Scientist: The active-site face of bacterial thioredoxin offers an exposed tryptophan, prolines and stretches of open loop backbone. How does an antibody cover those nonpolar surfaces while satisfying the polar groups it buries?

The target sequence is: MSHAIPKVTDAEFPGMVLGGGRPSVVDFWATWCAPCRQLDGILEEMARSYEGKISFYKVDVNESAGTASRYAVRSIPTLLFFDGGEVVDQAVGAISREDIEEKLRQLAAGG

The starting Fv is: VH: QVQLVQSGAEVRKPGASVKVSCKASGDSFSDHLISWVRQAPGQGLEWMGSIFAKYDWRAYAQKFQGRVTITADESTSTAYMELSSLRSEDTAIYYCARSDTDNNVLDSWGKGTLVTVSS VL: DIQMTQSPSTLSASIGDRVTITCRASEGIFNWLAWYQQKPGKAPKLLIYKASSLQSGAPSRFSGSGSGTDFTLTISSLQPDDFATYYCQQTFSIVLTFGGGTKLEIK

This is the structural model for those sequences.
């Protein structure tokens, strides 16, 4: 199946992200955001490396404004890191591959 | 080729509000992010907020949250910036600018609107 | 927000000099960095995008370099028209931030 990170709508978010059994990473983005598209490529590689350990999702801030508002996402791209249904970390702005990898290691270790 | 035409200079007293307009002529208005950037005398550039009219999407700098409102009228290709509870520190030139979609740079700028806040 | 630290704040130079202005981002921004030139009484004008790409119509004596957090604008041989203020700006986040500016003055 495709390795693309699945898009999650406002209606799907509670069940998929908050109700999921694994930690997750949510990428807040928009189709018109060129830097967001660059980050998406990096995250797809990471999603393959953490398959089975961390779930990856993306939220289009135009289509799913309710979720972006709920988590006070002021800028894009933004990554939110979830564990146990709660935000445990974030990255607001450009993150190097190394920075993303460290945050994922922390998330997979439980904290 | 787009041109951004801004409304004329304004003088206000402290505590008042001001609303500056930015009309785009030429290419599509609603397909681009429109940003408001101000510059106080002798100071640098300070982003206030942006709007993407097609998506009804807005973002504001934290410093101005609660005091700035950015709106757009797609039918007239006009963006507006309203700043409330004015203080003398709000004396500045207020620019509107348009982002290109590929590089996220401000490639077109209005000439600026001087807003003077004085007692 | 991604903070941009620009140096020097003022630079005095002579016509013909090679001039270097630096910009540092508080977070990695890959190459999403722009440079603007502003003359007194005028709006800023885009010179460089994506760290090193020269904007159409900008003089070839301007060049940009850098990636990650550290960026440089270079003017290879300063001309009278280049005395202005220069700003860097990160273009990665839609929360736009600018460097504090470098005023380039005639010596």
């Amino acid at each position: 199946m495709s390795h693309a990170i699945p898009k999650v709508t406002d209606a799907e978010f509670p069940g998929m992200v908050l109700g999921g059994g694994r930690p997750s990473v949510v990428d807040f983005w928009a189709t018109w955001c060129a830097p967001c598209r660059q980050l998406d490529g990096i995250l797809e590689e990471m999603a393959r490396s953490y398959e089975g350990k961390i779930s990856f999702y993306k939220v289009d801030v135009n289509e799913s404004a309710g979720t972006a508002s709920r988590y006070a996402v002021r800028s894009i791209p933004t990554l939110l890191f979830f564990d146990g249904g709660e935000v445990v970390d974030q990255a607001v702005g450009a993150i190097s591959r190394e920075d993303i990898e460290e945050k994922l290691r922390q998330l997979a270790a439980g904290g | 080729q787009v041109q951004l035409v801004q409304s004329g200079a304004e003088v206000r007293k402290p505590g008042a509000s001001v609303k500056v307009s930015c009309k785009a002529s030429g290419d599509s208005f609603s397909d681009h992010l429109i940003s408001w950037v101000r510059q106080a005398p002798g100071q640098g550039l300070e982003w206030m907020g942006s709007i993407f009219a097609k998506y009804d999407w807005r973002a504001y700098a934290q410093k101005f949250q609660g005091r700035v409102t950015i709106t757009a009228d797609e039918s007239t290709s006009t963006a507006y910036m309203e700043l409330s509870s004015l203080r003398s520190e709000d004396t500045a030139i207020y620019y509107c600018a348009r982002s290109d979609t590929d590089n996220n740079v401000l490639d077109s700028w209005g000439k600026g609107t001087l807003v003077t806040v004085s007692s | 927000d991604i903070q941009m630290t620009q140096s020097p704040s003022t630079l005095s130079a002579s016509i013909g000099d090679r001039v270097t202005i630096t910009c540092r981002a508080s977070e990695g921004i890959f190459n999403w960095l722009a440079w603007y030139q502003q003359k007194p009484g005028k709006a800023p004008k885009l010179l460089i995008y994506k760290a090193s790409s020269l904007q159409s119509g900008a003089p070839s004596r301007f060049s940009g370099s850098g990636s990650g957090t550290d960026f440089t604008l270079t003017i290879s041989s300063l001309q009278p028209d280049d005395f202005a203020t220069y700003y860097c700006q990160q273009t990665f986040s839609i929360v736009l931030t600018f460097g504090g500016g470098t005023k380039l003055e005639i010596k």

Colleague: We can compare edits, bearing in mind that every structure and outcome here is a computed prediction, not a laboratory measurement. Binder residues carry HC or LC for heavy or light chain, and numbering is sequential along each chain.

Scientist: Can the LC F30L variant out-bind the starting design?

Colleague: No, it is predicted to tie. LC Phe30 lies against target Gln38 and Ile42, whereas leucine meets target Ala94, and neighbouring LC Ile29 gains a backbone hydrogen bond to that alanine. The exchange appears even, so the start remains the current lead.

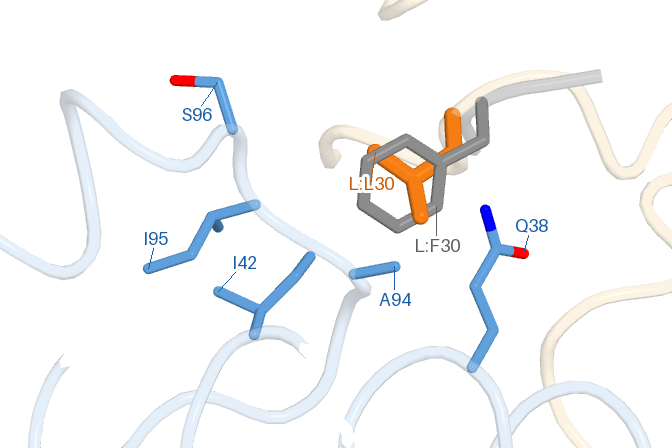
LC F30L, with the old side chain gray, the new one orange, and target Gln38, Ile42 and Ala94 to Ser96 blue. In every panel, a dashed line is a polar contact in that particular model; the text counts only contacts that most of the models share.

Scientist: Which way does binding move with LC F92L?

Colleague: Sharply downward, in the prediction. LC Phe92, in CDR-L3, spans target Pro35, Pro77, Gly93 and Ala94. With leucine, no reliable bound arrangement emerges. Its short, forked side chain may fit poorly where the flat ring lies.

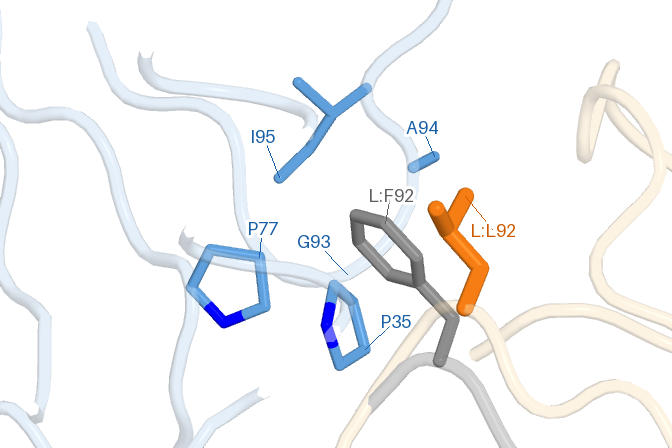
LC F92L beside target Pro35, Pro77, Gly93, Ala94 and Ile95.

Scientist: Should LC W32Y with LC I94D go into affinity maturation?

Colleague: No, the pair is predicted to undermine binding severely. LC Trp32 covers target Ala34 and Pro35 and hydrogen-bonds to Gln38; LC Ile94 contacts target Trp32, Ser75 and Ile76. The variant cannot be placed confidently. Burying aspartate's charge among nonpolar groups could be costly, but either edit may contribute.

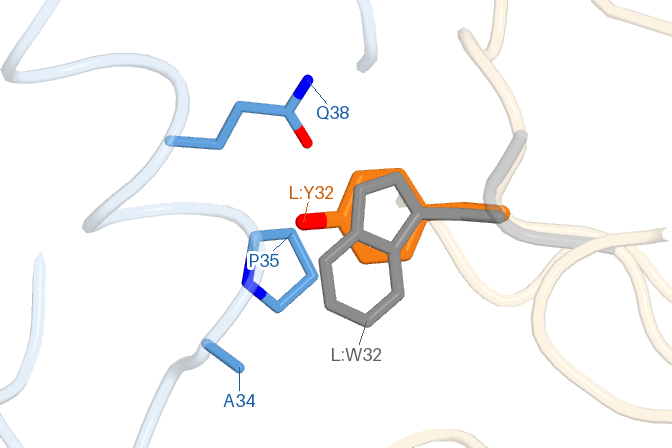
LC W32Y near target Ala34, Pro35 and Gln38, with the variant superimposed on the earlier pose.

Scientist: Suppose someone combines LC W32Y and LC F92L. Is that an upgrade?

Colleague: No, a large predicted downgrade. Both original rings touch target Pro35, and the variant's docking is uncertain. Since LC F92L does comparable harm alone, this says little about the tyrosine.

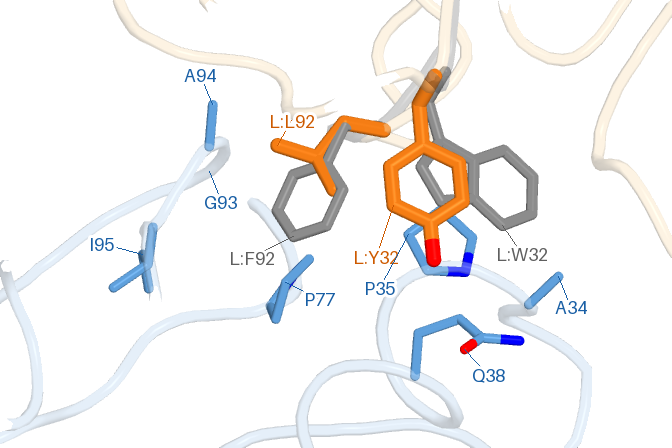
LC F92L and LC W32Y with target residues including Pro35, Gln38, Pro77 and Ala94.

Scientist: Can I order LC F30L with LC F92M without worrying about losing binding?

Colleague: Yes, predicted binding improves, and this becomes the current lead. LC Met92 gives up the ring's proline contacts, lies along target Gly93, Ala94 and Ile95, and forms a backbone-to-backbone hydrogen bond with Ala94. LC Leu30 meets target Ser96. Elsewhere, HC Thr101 gains a backbone hydrogen bond to target Arg37, and HC Asn104 reaches target Pro35. Flexible, unbranched methionine may let the backbones approach. LC F30L alone ties, which points toward methionine, although the two edits may cooperate.

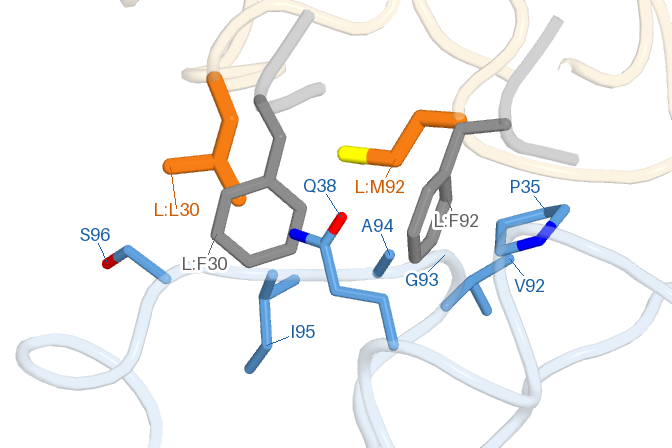
LC F92M and LC F30L beside target Pro35, Gln38 and Val92 to Ser96.

Scientist: How do you rate HC W57L with LC S93Y?

Colleague: Most likely very harmful to predicted binding. HC Leu57 still touches target Trp32, but HC Leu33 and HC Tyr55 lose that ring. LC Tyr93 rests on target Gly93, where serine only grazes the surface. The enclosure around the target tryptophan seems to loosen, through either edit or both.

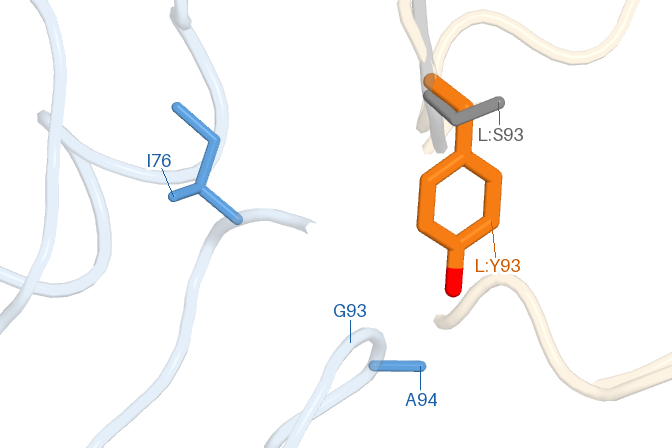
LC S93Y near target Ile76, Gly93 and Ala94, with the old binder superimposed on the new pose.

Scientist: Can a variant with HC N103M, HC N104L and LC M92D beat the current lead?

Colleague: No, it falls far short in the prediction. In the lead, HC Asn103 skims target Ala34, HC Asn104 contacts target Pro35, and LC Met92 follows target Gly93 to Ile95. Aspartate plausibly suits that nonpolar stretch badly, but three edits and no dependable structure leave the cause open.

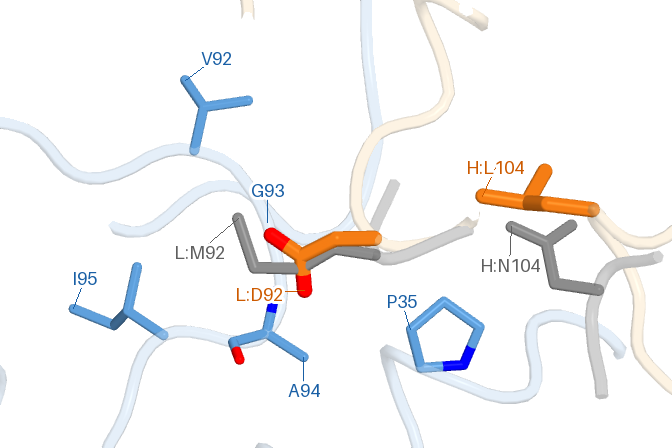
LC M92D and HC N104L near target Pro35 and Val92 to Ile95, with the variant superimposed on the earlier pose.

Scientist: What direction does binding take with HC Y55K?

Colleague: Steeply downward, as modelled. HC Tyr55 contacts target Trp32 and Asn62. Lysine keeps the asparagine contact and adds a salt bridge to target Glu63, but loses the tryptophan. The backbone bond from LC Met92 to target Ala94 also disappears. Apparently a charge pair cannot replace this aromatic packing.

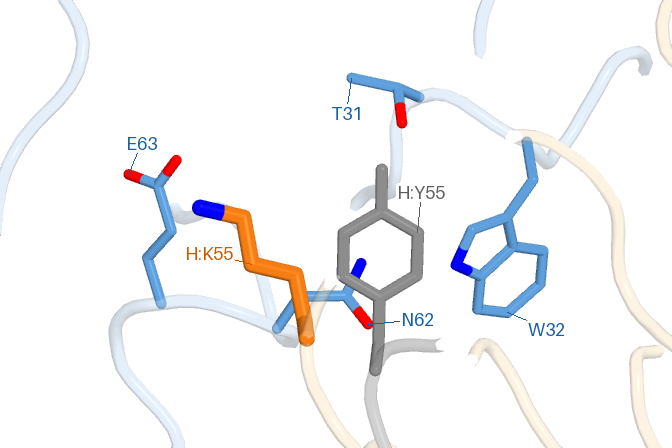
HC Y55K beside target Thr31, Trp32, Asn62 and Glu63.

Scientist: Do HC F52V, HC T101K and LC I94V belong in the maturation round?

Colleague: Yes, together they are predicted to boost binding, and all three join the current lead. HC Val52 still touches target Trp32, and HC Lys101 keeps the backbone hydrogen bond to target Arg37. LC Val94 retains target Trp32 and Ile76, including the backbone bond, but drops Cys33. LC Val95 loses a hydrogen bond to target Ser75. These contacts do not explain the gain.

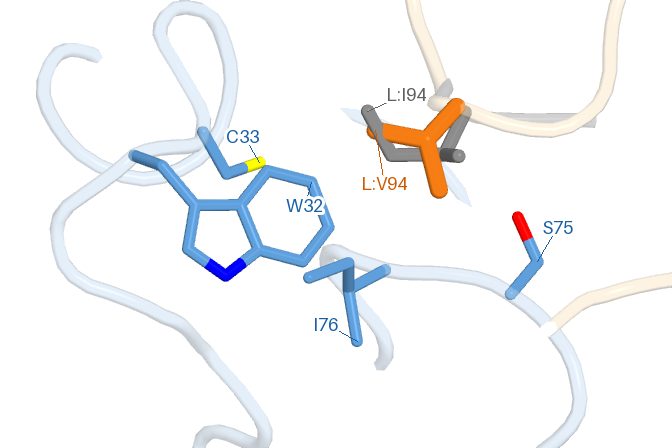
LC I94V beside target Trp32, Cys33, Ser75 and Ile76.

Scientist: Would swapping in HC K101E, LC M92L and LC L96S be an upgrade?

Colleague: No, a major computed downgrade. HC Glu101 preserves the bond to target Arg37, and LC position 96 has no stable target contact either way. LC Leu92 touches only target Gly93, losing both packing and backbone bonding with Ala94. That fits leucine's earlier trouble here, though the other edits may matter.

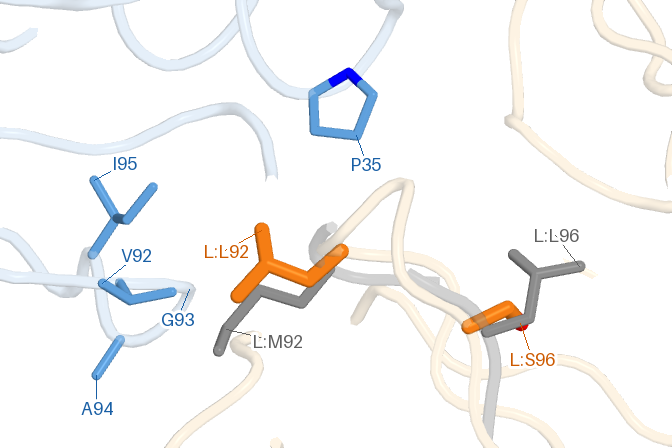
LC M92L and LC L96S with target Pro35 and Val92 to Ile95.

Scientist: Is binding safe if I order HC L33I with LC S93R?

Colleague: No, it is expected to drop. HC Ile33 keeps contact with target Trp32. LC Arg93 trades serine's hydrogen bond to target Ser75 for packing against target Val92 and a bond to its backbone. Accommodating a long, charged residue may be costly, but its effect isn't isolated.

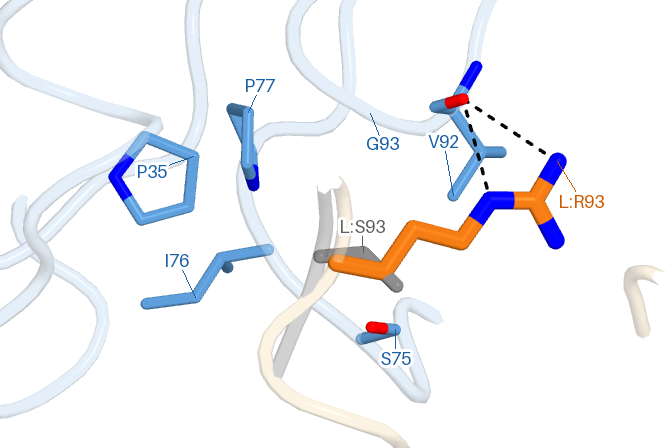
LC S93R among target Pro35, Ser75 to Pro77, Val92 and Gly93.

Scientist: Rate the combination of HC W57F, HC N103T and LC V94L.

Colleague: Very harmful, the prediction suggests. HC Phe57 touches target Trp32 and Val61, while HC position 103 stays peripheral. LC Leu94 keeps the backbone bond to target Ile76 but shifts its packing from that residue to Ser75, and LC Met92 loses its bond to target Ala94. Even conservative edits may displace CDR-L3.

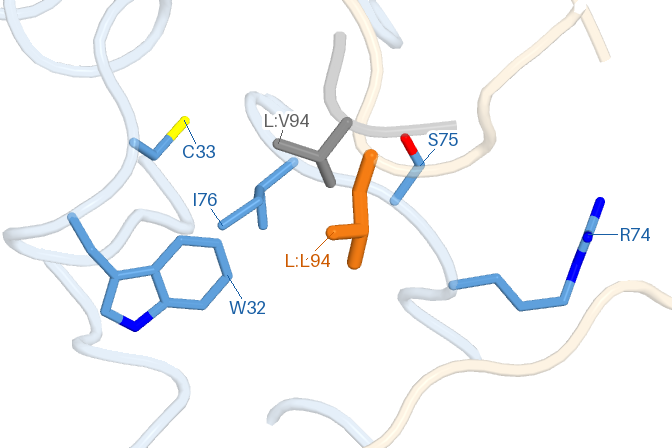
LC V94L beside target Trp32, Cys33 and Arg74 to Ile76.

Scientist: Can LC S93T out-bind the current lead?

Colleague: Yes, it is predicted to, and it takes over as the current lead. Serine's hydrogen bond to target Ser75 gives way to threonine packing against target Val92, and LC Val94 regains target Cys33. The arginine variant makes those contacts too, so threonine's advantage may lie in making them while staying small and neutral.

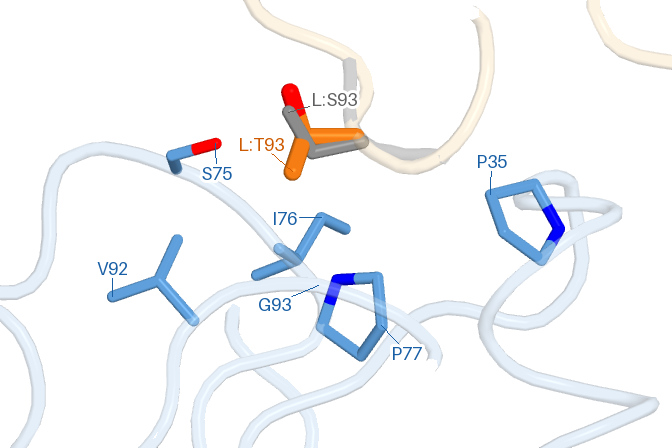
LC S93T among target Pro35, Ser75 to Pro77, Val92 and Gly93.

Scientist: Does HC R58T move binding up or down?

Colleague: Neither appreciably, as computed. Neither side chain holds a consistent target contact, so the lead stays as it is.

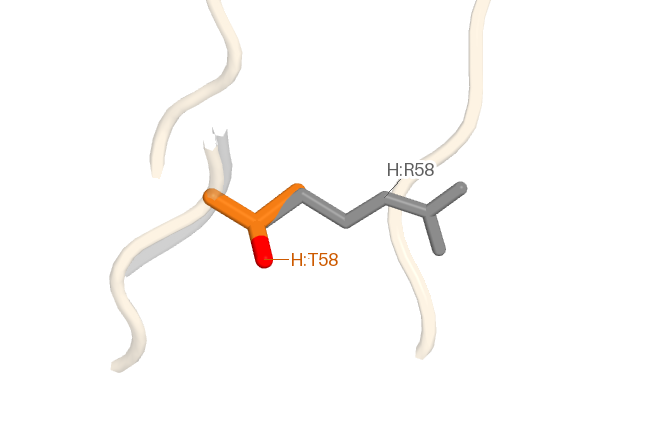
HC R58T, with no target residue close enough to draw.

Scientist: Should HC V52I, LC M92L and LC V95P go forward?

Colleague: No, predicted binding suffers greatly. In the lead, these positions contact target Trp32, Gly93 to Ile95, and Ser75, respectively; the variant has no trustworthy placement. LC Leu92 is again suspect, and proline could constrain the loop while removing a backbone hydrogen-bond donor.

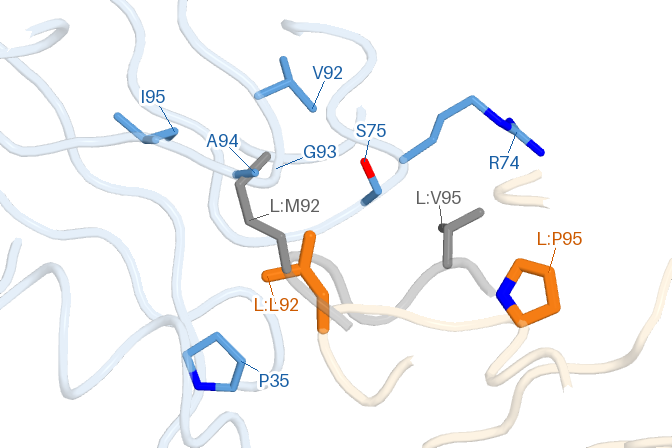
LC M92L and LC V95P with target Pro35, Arg74, Ser75 and Val92 to Ile95.

Scientist: Suppose we introduce HC I34M and LC N31D. An upgrade?

Colleague: No, more of a wash in the prediction. Neither position steadily engages the target. LC Lys50 gains a hydrogen bond to target Gln38 without evident benefit, and the edits are left behind.

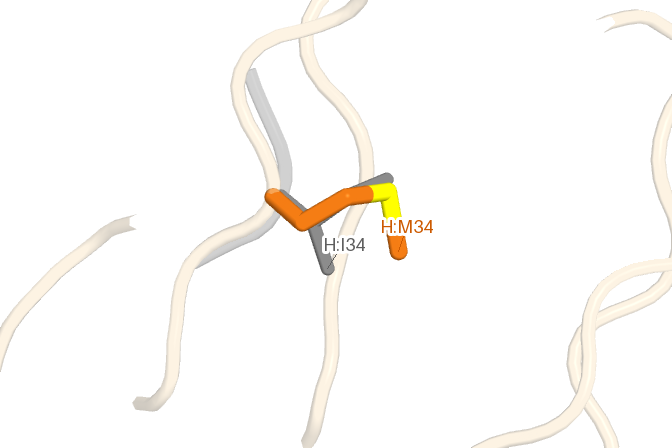
HC I34M, with no target residue within drawing range.

Scientist: Can I order HC D31E, HC I34M and HC S99N without sacrificing binding?

Colleague: Yes, predicted binding holds steady. HC position 31 only brushes target Trp32 before and after, and the other two lack lasting contacts. LC Val95 gains a backbone hydrogen bond to target Ser75 while LC Val94 loses target Trp32, perhaps an even trade. The lead is unchanged.

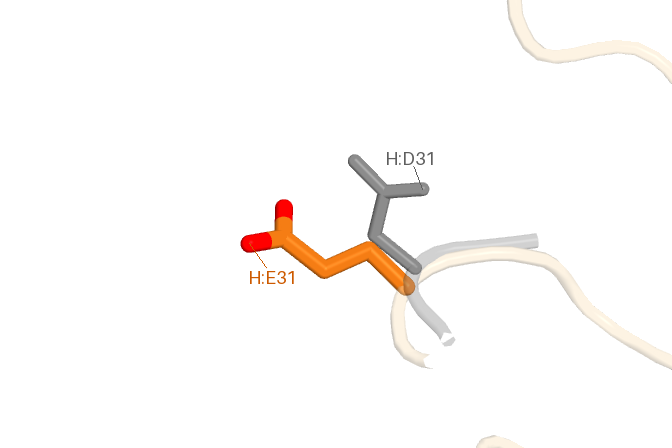
HC D31E, with no target residue near enough to show.

Scientist: How would you rate HC D31E with HC R58T?

Colleague: Most likely neutral for modelled binding. HC Glu31 grazes target Trp32 just as aspartate does, and HC Thr58 adds no stable contact. Neither edit is kept.

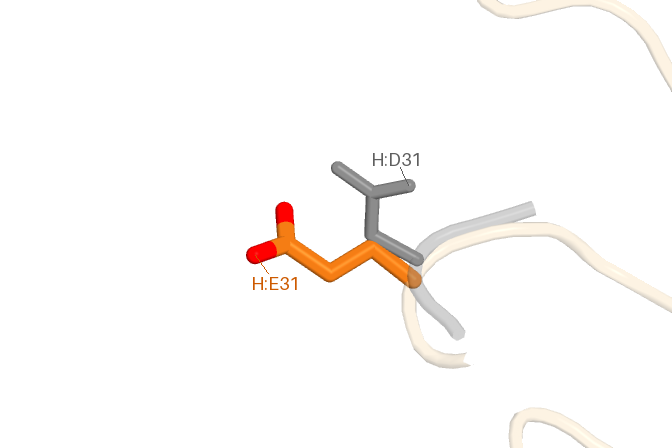
HC D31E in this paired variant, with no target residue close enough to appear.

Scientist: Which design comes out best overall?

Colleague: The one carrying HC F52V and T101K with LC F30L, F92M, S93T and I94V. It is predicted to bind far better than the start, with a confidently modelled interface.

Its sequence is: VH: QVQLVQSGAEVRKPGASVKVSCKASGDSFSDHLISWVRQAPGQGLEWMGSIVAKYDWRAYAQKFQGRVTITADESTSTAYMELSSLRSEDTAIYYCARSDKDNNVLDSWGKGTLVTVSS VL: DIQMTQSPSTLSASIGDRVTITCRASEGILNWLAWYQQKPGKAPKLLIYKASSLQSGAPSRFSGSGSGTDFTLTISSLQPDDFATYYCQQTMTVVLTFGGGTKLEIK

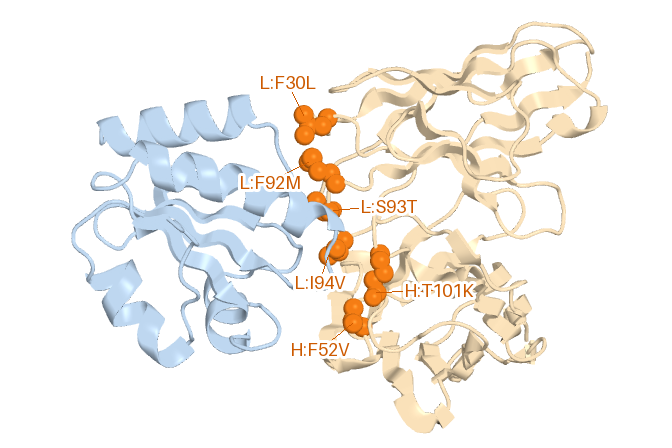
The whole final complex, with the target pale blue, the binder pale orange and side chains that differ from the start as orange spheres.

Scientist: So what does this target want from a binder?

Colleague: The predictions favor a hydrophobic enclosure for target Trp32, built from aliphatic HC Leu33 and Val52 and aromatic HC Tyr55 and Trp57. They also favor two backbone hydrogen bonds from CDR-L3: flexible LC Met92 to target Ala94, and compact, beta-branched LC Val94 to target Ile76. Between them, small LC Thr93 rests against target Val92. Around this core, LC Trp32 and HC Asn104 cover target Pro35, HC Lys101 makes a backbone hydrogen bond to target Arg37, and LC Asp1 pairs with target Arg74.

The clearest things to avoid are leucine at LC 92 and lysine at HC 55, each predicted to be very harmful alone. Aspartate at LC 92 or 94, bulky residues at LC 93, leucine at LC 94, proline at LC 95 and smaller replacements for LC Trp32 or HC Trp57 are disfavored only in combinations, so those warnings are less certain. Variants that change only positions with little or no target contact leave predicted binding about where it is.